# Redesigning a nanobody against a terminase small subunit

The target was a terminase small subunit from Mycobacteriales, or possibly one domain of it. Its binding site was mostly helical, with hydrophobic side chains bordered by charged and polar ones.

Target sequence: MPRGLGTEGQKLWKGIVGEFDLGAEPHKVRILSDACATADVIKRLDDAARKAPLTVKGSMGQEVINPLIAQAQTARGQLAQLLGRLNFAGQDDD

Starting nanobody, 124 residues: QVQLQESGGGLVQAGGSLRLSCTVSGRTSRINVMGWFRQAAGKGREFVAAMLVLIETTYHTDSVKGRFTISKDSAKNTMYLQMNSLKPEDTAVYYCAHGLVSGTVYSESEYRNWGQGTQVTVSS

The predicted pose of the binder on its target:
Amino acid sequence: MPRGLGTEGQKLWKGIVGEFDLGAEPHKVRILSDACATADVIKRLDDAARKAPLTVKGSMGQEVINPLIAQAQTARGQLAQLLGRLNFAGQDDD
Amino acid sequence: QVQLQESGGGLVQAGGSLRLSCTVSGRTSRINVMGWFRQAAGKGREFVAAMLVLIETTYHTDSVKGRFTISKDSAKNTMYLQMNSLKPEDTAVYYCAHGLVSGTVYSESEYRNWGQGTQVTVSS
């Protein structure tokens, strides 16, 4: 397991390696490591966003979505894409 | 085989709240995704919300963000959709769906198993 993973990253890592064997696939291990780090980033952004307003003032005084919320949304998309790249051949439909 | 059963639909006044439940049976993978879709009369089925079940990362369509919350109770094998501040445009048949994460959670094609649907009607 990569060093420095937080709670969400460790949970994802253990869940994946507990069900799938990545031993001969170093490129999938790297993708999984990135996915785990991304899960931790999402948690940190969500925690920070919970303590902040939904909108903030932009450079022109206009009301815009809080950057923390926007970045959390972007990271969610990245996480789904990384998990999709793991391409577990022969996975059950269950 | 995964089987899904929705419950909790009904008639509610605008501004009201409703909680949908989806009970899951059968063997699932740890990389599963659970979702809610809805279909209004005469329209296509659209994405509402989803969860990457293992780590509980959640996704919502923009029109329900802040109003709807997806959650789970692992002890009961049940996923929930808490719907607050309901509007007449939320009126639809709501479907629970299950699949394996593969690249996006927004597409019907990501989901292999579907419930029969539960009607939600929001009156003005």
């Amino acid at each position: 397991m990569p060093r420095g993973l937080g709670t969400e990253g460790q949970k994802l890592w253990k869940g994946i390696v507990g069900e799938f064997d990545l031993g001969a696939e170093p490129h999938k291990v790297r993708i999984l490591s990135d996915a785990c780090a991304t899960a931790d980033v999402i948690k940190r952004l969500d925690d920070a966003a919970r303590k902040a307003p939904l909108t903030v003032k932009g450079s022109m005084g206009q009301e815009v979505i809080n950057p923390l919320i926007a970045q959390a949304q972007t990271a969610r998309g990245q996480l789904a894409q990384l998990l999709g790249r793991l391409n577990f051949a022969g996975q059950d439909d269950d | 085989q995964v089987q899904l059963q929705e419950s909790g639909g009904g008639l509610v006044q605008a501004g009201g709240s409703l909680r949908l439940s989806c009970t899951v049976s059968g063997r699932t993978s740890r990389i599963n995704v659970m979702g809610w879709f809805r279909q209004a009369a005469g329209k296509g089925r659209e994405f509402v919300a989803a969860m990457l079940v293992l780590i509980e990362t959640t996704y919502h369509t923009d029109s329900v963000k802040g109003r709807f919350t997806i959650s789970k109770d692992s002890a009961k094998n049940t996923m929930y959709l808490q719907m607050n501040s309901l509007k007449p445009e939320d009126t639809a048949v709501y479907y629970c769906a299950h699949g394996l994460v593969s690249g996006t959670v927004y597409s019907e094609s990501e989901y292999r198993n579907w419930g029969q649907g539960t009607q939600v009607t929001v009156s003005s």

Every structure and effect on binding described here came from computation rather than experiment. Numbering is sequential along each chain, not an antibody scheme, and residues are the nanobody's unless assigned to the target.

Initially, CDR1 (contact positions 29–31) lay against target Gly15, Ile16, Glu19, Phe20 and Phe88. CDR2 (52–59) met target Lys11, Leu12, Gly15, Arg76 and Leu79, and CDR3 (100 onward) reached target Leu83. Each variant was built on and compared with the best design so far, called the working design.

## Arg30Leu + Ile31Leu + Thr57Arg + Ser102Trp

This variant was predicted to bind far worse. It could not be placed reliably on the target, leaving only the old contacts to reason from. Thr57 had rested against target Arg76 and Leu79, so an arginine there may have met charge repulsion. Leu30 also replaced a positive side chain beside target Glu19.

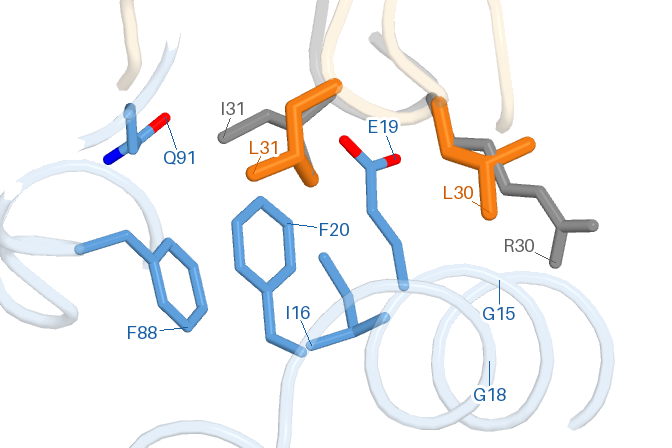
Ile31Leu and Arg30Leu overlaid on the earlier pose near target Ile16, Glu19 and Phe20, with old side chains gray, new ones orange and target residues blue. In every panel, a dashed line is a polar contact in that particular model; the text follows the consensus of the predictions, so the two can differ.

## Ile31Tyr + Leu52Ser + Ile55Pro + Ser102Gly

These changes were expected to reduce affinity sharply, and no trustworthy complex emerged. Ile31 had nestled among target Ile16, Phe20 and Phe88, Leu52 against target Leu79, and Ile55 against target Lys11 and Leu12. Tyrosine may have crowded the first site, while serine and proline offered less hydrophobic surface to the others.

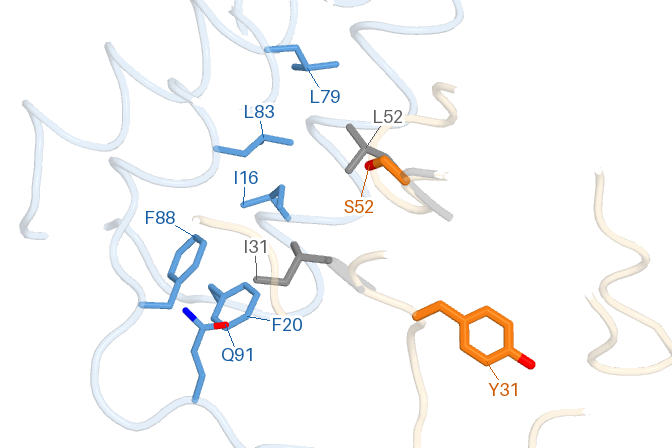
Ile31Tyr and Leu52Ser on the earlier pose, with target Ile16, Phe20, Leu79 and Phe88.

## Arg30Asn + Leu54Phe + Leu100His + Ser102Gly

The variant underperformed badly in silico, and its binding mode was uncertain. Leu54 had lain against target Leu12 and Gly15, where glycine leaves the helix backbone exposed and a rigid ring might fit poorly. Leu100 and Ser102 had only grazed target Asp92 and Gly84, respectively.

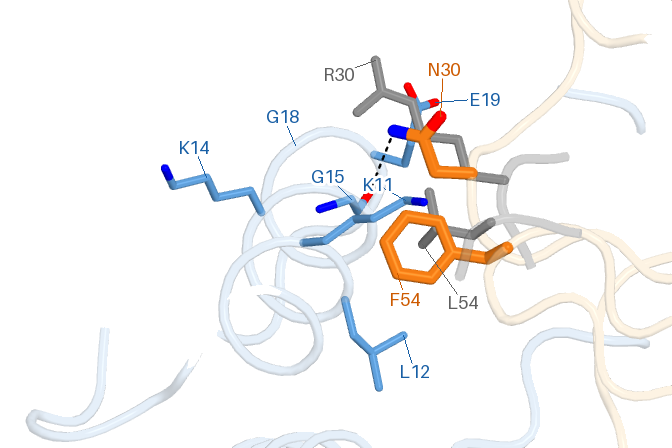
Leu54Phe and Arg30Asn near target Leu12, Gly15 and Glu19.

## Ile31Val + Leu54Phe + Leu100Phe + Gly103Asp

A much weaker binder was expected here, with no dependable placement. Phe54 recurred, though again alongside other changes. Valine shortened the side chain reaching toward target Phe20 and Phe88, and aspartate put a charge where Gly103 had skimmed target Ala80, Gln81 and Gly84. Any of these could have contributed.

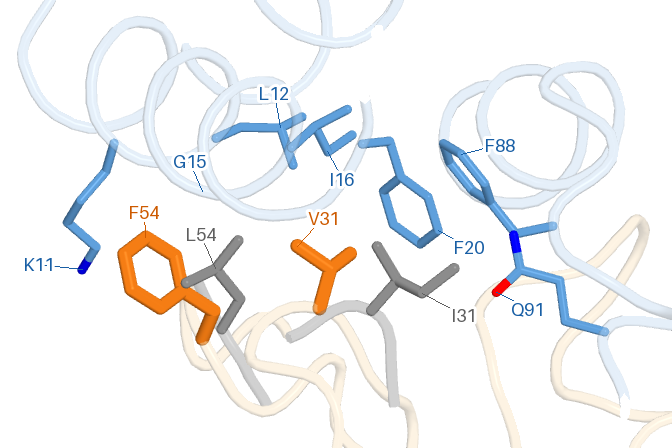
Ile31Val and Leu54Phe with target Leu12, Gly15, Ile16, Phe20 and Phe88.

## Arg30Ser + Ile31Leu + Ile55Leu + Thr57Ile

This combination was predicted to strengthen binding and became the working design. Ser30 kept arginine's contact with target Gly15 and its backbone hydrogen bond to target Glu19, and added hydrogen bonds to Glu19 and the Gly15 backbone. A short hydroxyl side chain can bond while sitting close to a helix.

Leu31 retained isoleucine's partners and also reached target Leu83. Leu55 still met target Lys11 and Leu12, while Ile57 stayed against target Arg76 but lost target Leu79. The new CDR1 contacts offered a plausible explanation, although no change was isolated, and Leu31 had not rescued the first variant.

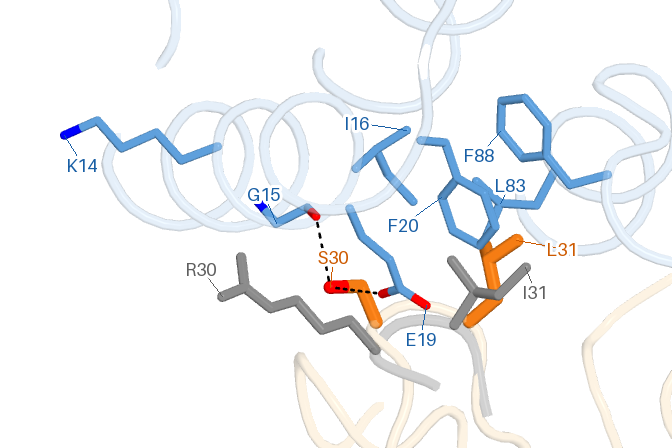
Ile31Leu and Arg30Ser with target Gly15, Glu19, Phe20, Leu83 and Phe88.

## Leu52Asp + Leu55Ile + Ile57Leu + Tyr59Trp

Predicted binding fell steeply with these CDR2 changes, and the model found no convincing arrangement. Aspartate brought a charge to where Leu52 had covered target Leu79, probably a costly substitution. Tyr59 had lain along target Arg76 and hydrogen-bonded to its backbone, a geometry tryptophan was unlikely to reproduce.

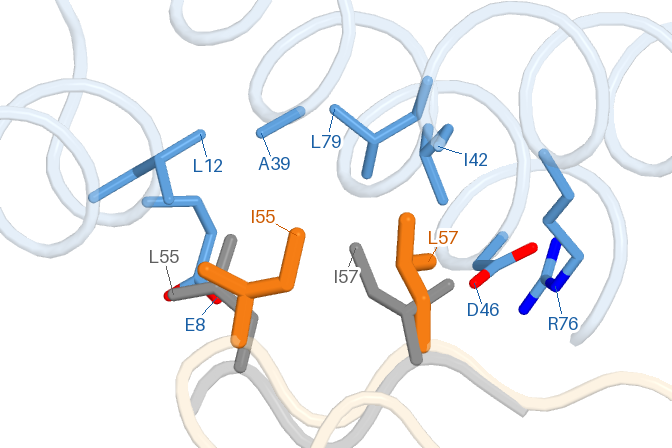
Leu55Ile and Ile57Leu superimposed on the earlier pose, near target Leu12, Arg76 and Leu79.

## Ser29Ile + Ser30His + Tyr59Phe + Val101Thr

This variant was expected to be a far weaker binder and could not be docked with confidence. It removed the hydroxyls of Ser29 and Ser30, both bonded to target Glu19, and that of Tyr59 beside target Arg76. It also made Val101 more polar against target Ala80 and Leu83. Lost hydrogen bonds were a plausible cause.

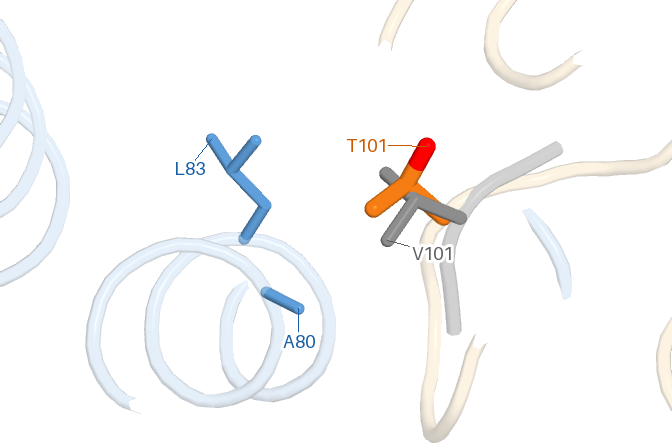
Val101Thr laid onto the earlier pose beside target Ala80 and Leu83.

## Leu100Ile + Tyr106Asp + Glu108Pro + Glu110Asp

These CDR3 changes were expected to enhance affinity, and all were carried forward. Ile100 touched target Ala89, as Leu100 had in the working design, and positions 106, 108 and 110 made no persistent target contact before or after. The unchanged Gly103, however, gained a backbone hydrogen bond to target Gln81. The effect may have been indirect, perhaps with proline restricting the loop's shape.

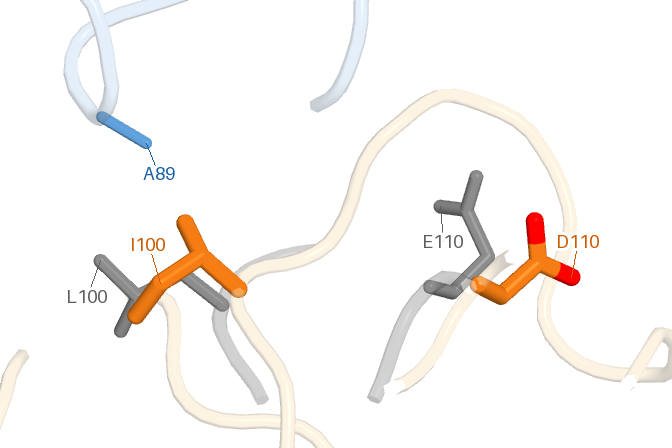
Leu100Ile and Glu110Asp, shown with target Ala89.

## Leu55Gly + Thr58Met + Tyr59Lys + Ser102Asp

The variant was predicted to bind much worse, with its position on the target unresolved. Glycine removed the side chain covering target Lys11 and Leu12, and lysine replaced Tyr59 with a possibly repulsive charge beside target Arg76. Thr58 had bonded to that arginine through its backbone, so methionine's effect was harder to judge.

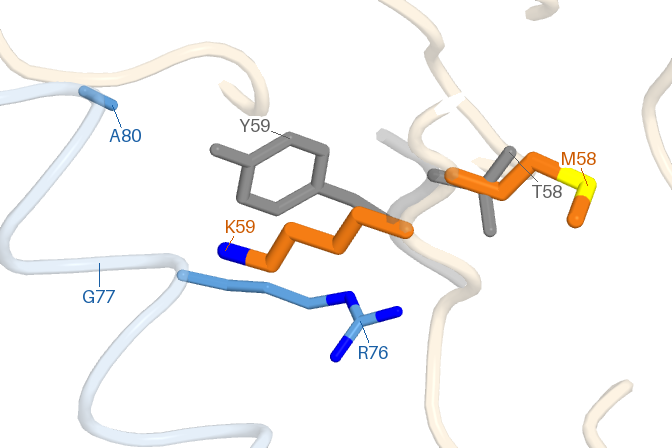
Tyr59Lys and Thr58Met on the earlier pose, near target Arg76, Gly77 and Ala80.

## Ser30Gln + Leu31Trp + Leu55Tyr + Ile100Val

This set underperformed by a wide margin in silico and gave no credible complex. Large rings replaced Leu31, in the target's hydrophobic patch around Phe20, and Leu55, against target Leu12, so crowding was a reasonable suspicion. Glutamine may also have been too long to copy serine's bonds to target Gly15 and Glu19.

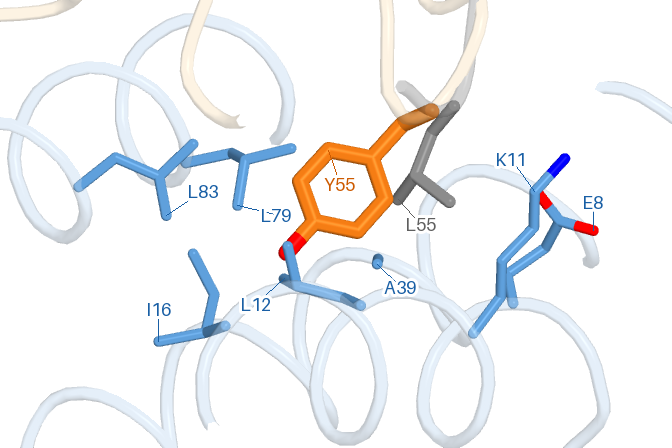
Leu55Tyr overlaid on the earlier pose, with target Glu8, Lys11 and Leu12.

## Ser29Asp + Ser30Arg + Leu54Met + Ile57Asp

A large loss of affinity was predicted, and the docking was unreliable. Asp29 put a negative charge where serine had bonded to target Glu19, and Arg30 reversed an accepted change. Leu54, by then touching target Leu12 and backbone-bonded to target Lys11, became more flexible. Asp57 might have paired with target Arg76, but any benefit was hidden.

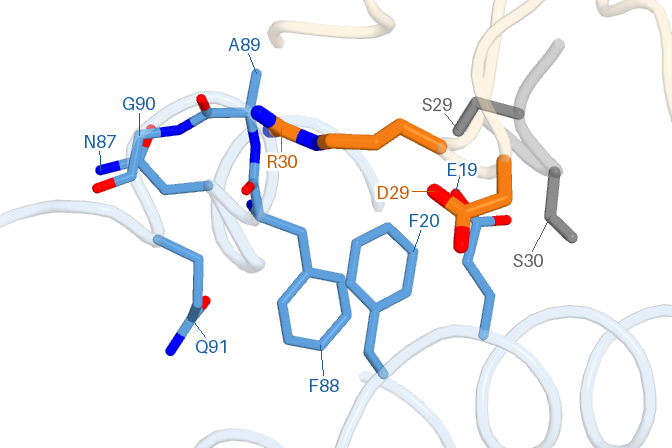
Ser30Arg and Ser29Asp placed on the earlier pose, near target Glu19, Phe20 and Phe88.

## Ser30Met + Leu31Asn + Leu55Phe + Thr58Asp

These changes were predicted to weaken binding greatly, leaving no well-defined complex. Methionine lacked Ser30's hydroxyl for bonding at target Gly15 and Glu19. Asparagine was about the size of Leu31, but its polar amide probably suited target Ile16, Phe20, Leu83 and Phe88 poorly.

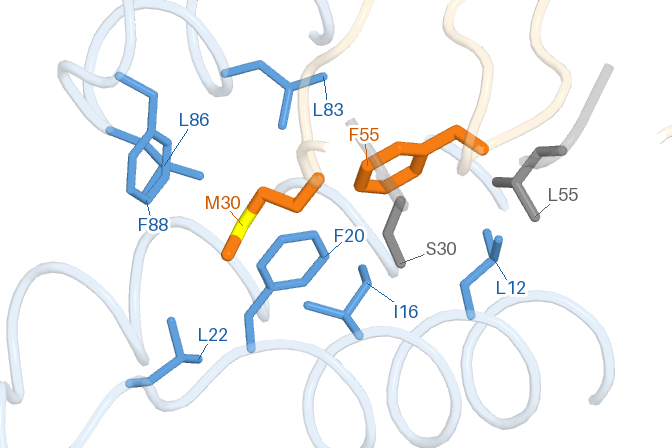
Leu55Phe and Ser30Met with target Leu12, Ile16, Phe20 and Leu83.

## Leu31His + Leu55Lys + Tyr59Arg + Ser102Asp

This variant was expected to be a markedly weaker binder, and its orientation remained uncertain. Positive charges replaced Leu55 beside target Lys11 and Tyr59 beside target Arg76, while a polar ring replaced Leu31 in the hydrophobic patch. Repulsion and poorer packing were both plausible.

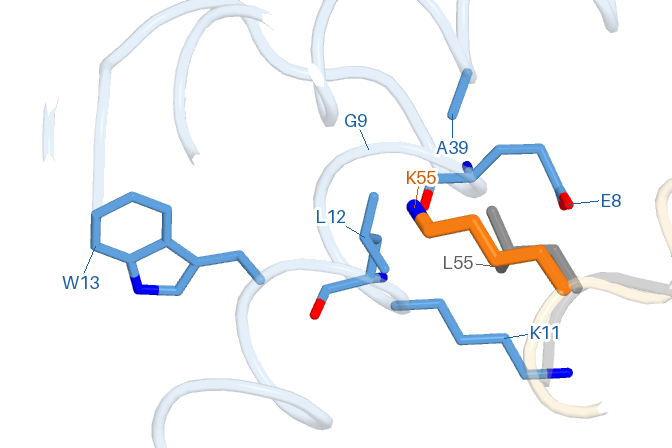
Leu55Lys superimposed on the earlier pose, near target Glu8, Lys11 and Leu12.

## Leu55Ile + Ile57Thr + Asp106Thr + Asp110Glu

The variant, which restored the starting residues at 55, 57 and 110, was predicted to bind worse. Ile55 kept the contacts with target Lys11 and Leu12, and Thr57 regained target Leu79 while staying against target Arg76. Positions 106 and 110 still had no lasting target contact. These contacts did not explain the decline, and touching more of the target did not ensure a better prediction.

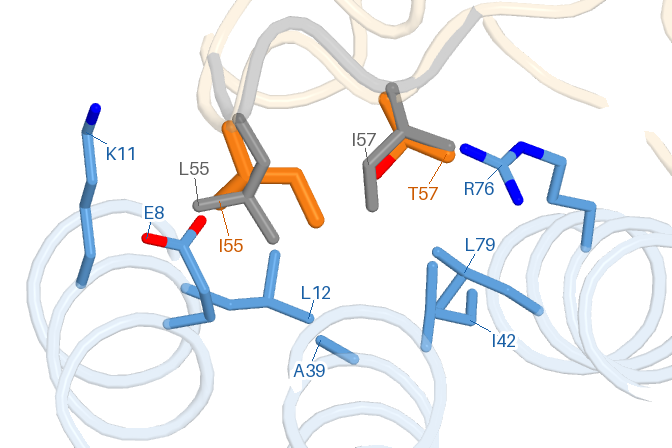
Leu55Ile and Ile57Thr with target Lys11, Leu12, Arg76 and Leu79.

## Ser30Arg + Leu54Lys + Ile57Tyr + Gly103Val

Affinity was expected to drop substantially, and no reliable binding mode was found. Arg30 again displaced the serine, Lys54 brought positive charge near target Lys11, and Tyr57 added bulk at target Arg76. Valine may also have prevented the backbone shape that let Gly103 bond to target Gln81.

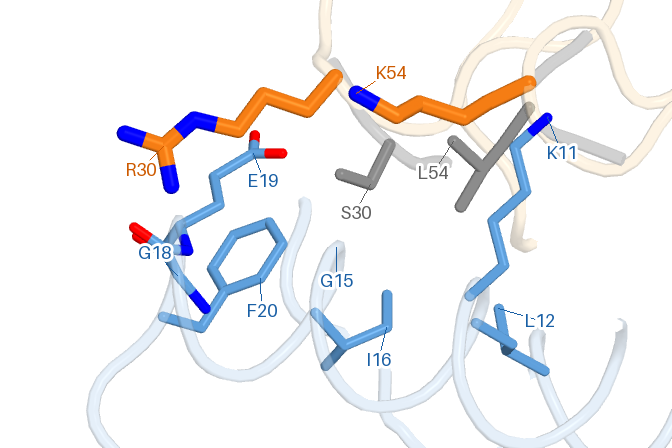
Ser30Arg and Leu54Lys on the earlier pose, with target Lys11, Leu12, Gly15 and Glu19.

## Leu31Phe + Leu55Phe + Ile100Thr + Val101Lys

This combination underperformed severely in silico, without a dependable complex. The phenylalanines preserved hydrophobicity at 31 and 55 but may have been the wrong shape. In CDR3, polar threonine replaced Ile100 at target Ala89, and lysine replaced Val101 against target Ala80 and Leu83, where a charge would probably be unfavorable.

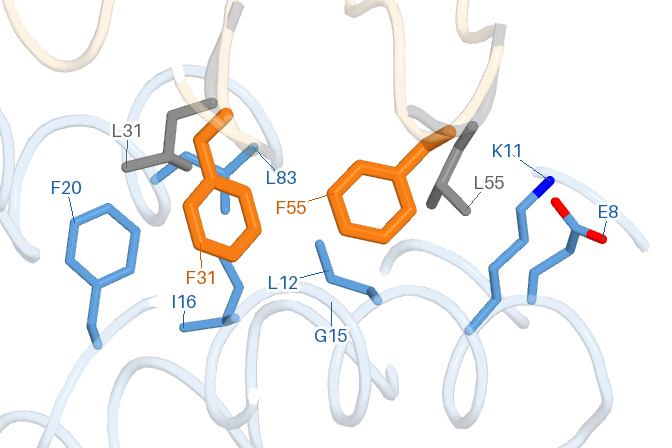
Leu31Phe and Leu55Phe laid onto the earlier pose, near target Leu12, Ile16, Phe20 and Leu83.

## Leu31Ile + Leu55Arg + Tyr59Asp + Gly103Met

The variant was predicted to bind far worse and could not be positioned with confidence. Ile31 had been accommodated in the starting design, so the other changes were likelier causes. Arginine replaced Leu55 beside target Lys11, aspartate removed the ring lying along target Arg76, and methionine added bulk at Gly103 near target Gln81.

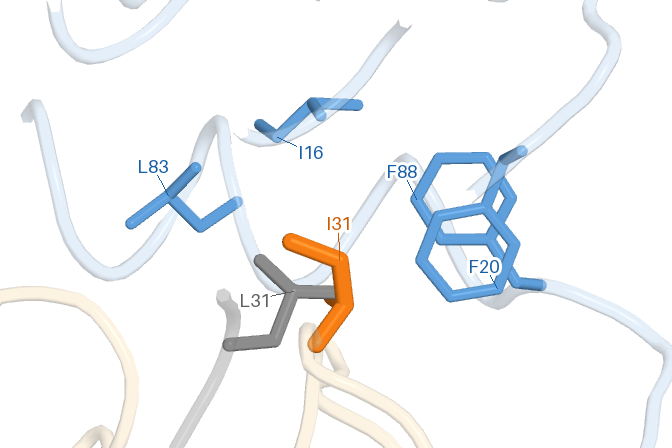
Leu31Ile with target Ile16, Phe20, Leu83 and Phe88.

## The resulting design

The best design carried Arg30Ser + Ile31Leu + Ile55Leu + Thr57Ile from the fifth variant and Leu100Ile + Tyr106Asp + Glu108Pro + Glu110Asp from the eighth. It was expected to be a far stronger binder than the starting nanobody, though confidence in its modelled interface was only moderate.

Final sequence: QVQLQESGGGLVQAGGSLRLSCTVSGRTSSLNVMGWFRQAAGKGREFVAAMLVLLEITYHTDSVKGRFTISKDSAKNTMYLQMNSLKPEDTAVYYCAHGIVSGTVDSPSDYRNWGQGTQVTVSS

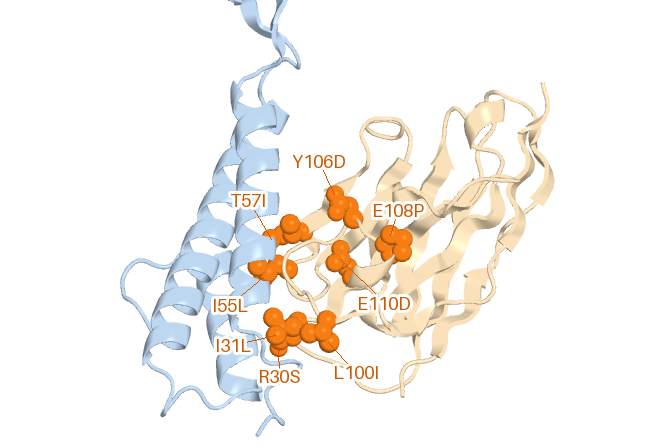
The whole final complex, with the target pale blue, the nanobody pale orange and side chains that differ from the start as orange spheres.

## What this target wants from a binder

The predictions favored medium-sized aliphatic side chains over the target's hydrophobic surface. Leu31 sat among target Ile16, Phe20, Leu83 and Phe88, with Leu54 and Leu55 at target Leu12 and Leu52 at target Leu79. Val101 and Ile100 extended this coverage to target Ala80, Leu83 and Ala89.

Around that core, they favored small hydrogen-bonding residues and close backbone contacts: Ser29 and Ser30 at target Glu19, the Leu54 backbone at target Lys11, and Gly103 at target Gln81. Target Arg76 was held by the Ile57 side chain, the Thr58 backbone and Tyr59. CDR3 residues outside the interface may also have mattered by shaping the loop.

Because changes always came in groups, the cautions are inferences. The predictions argued against aromatic rings at 31, 54 and 55, polar or charged groups on the hydrophobic core, like charges beside target Lys11, Glu19 and Arg76, and replacing Ser30, Tyr59 or Gly103.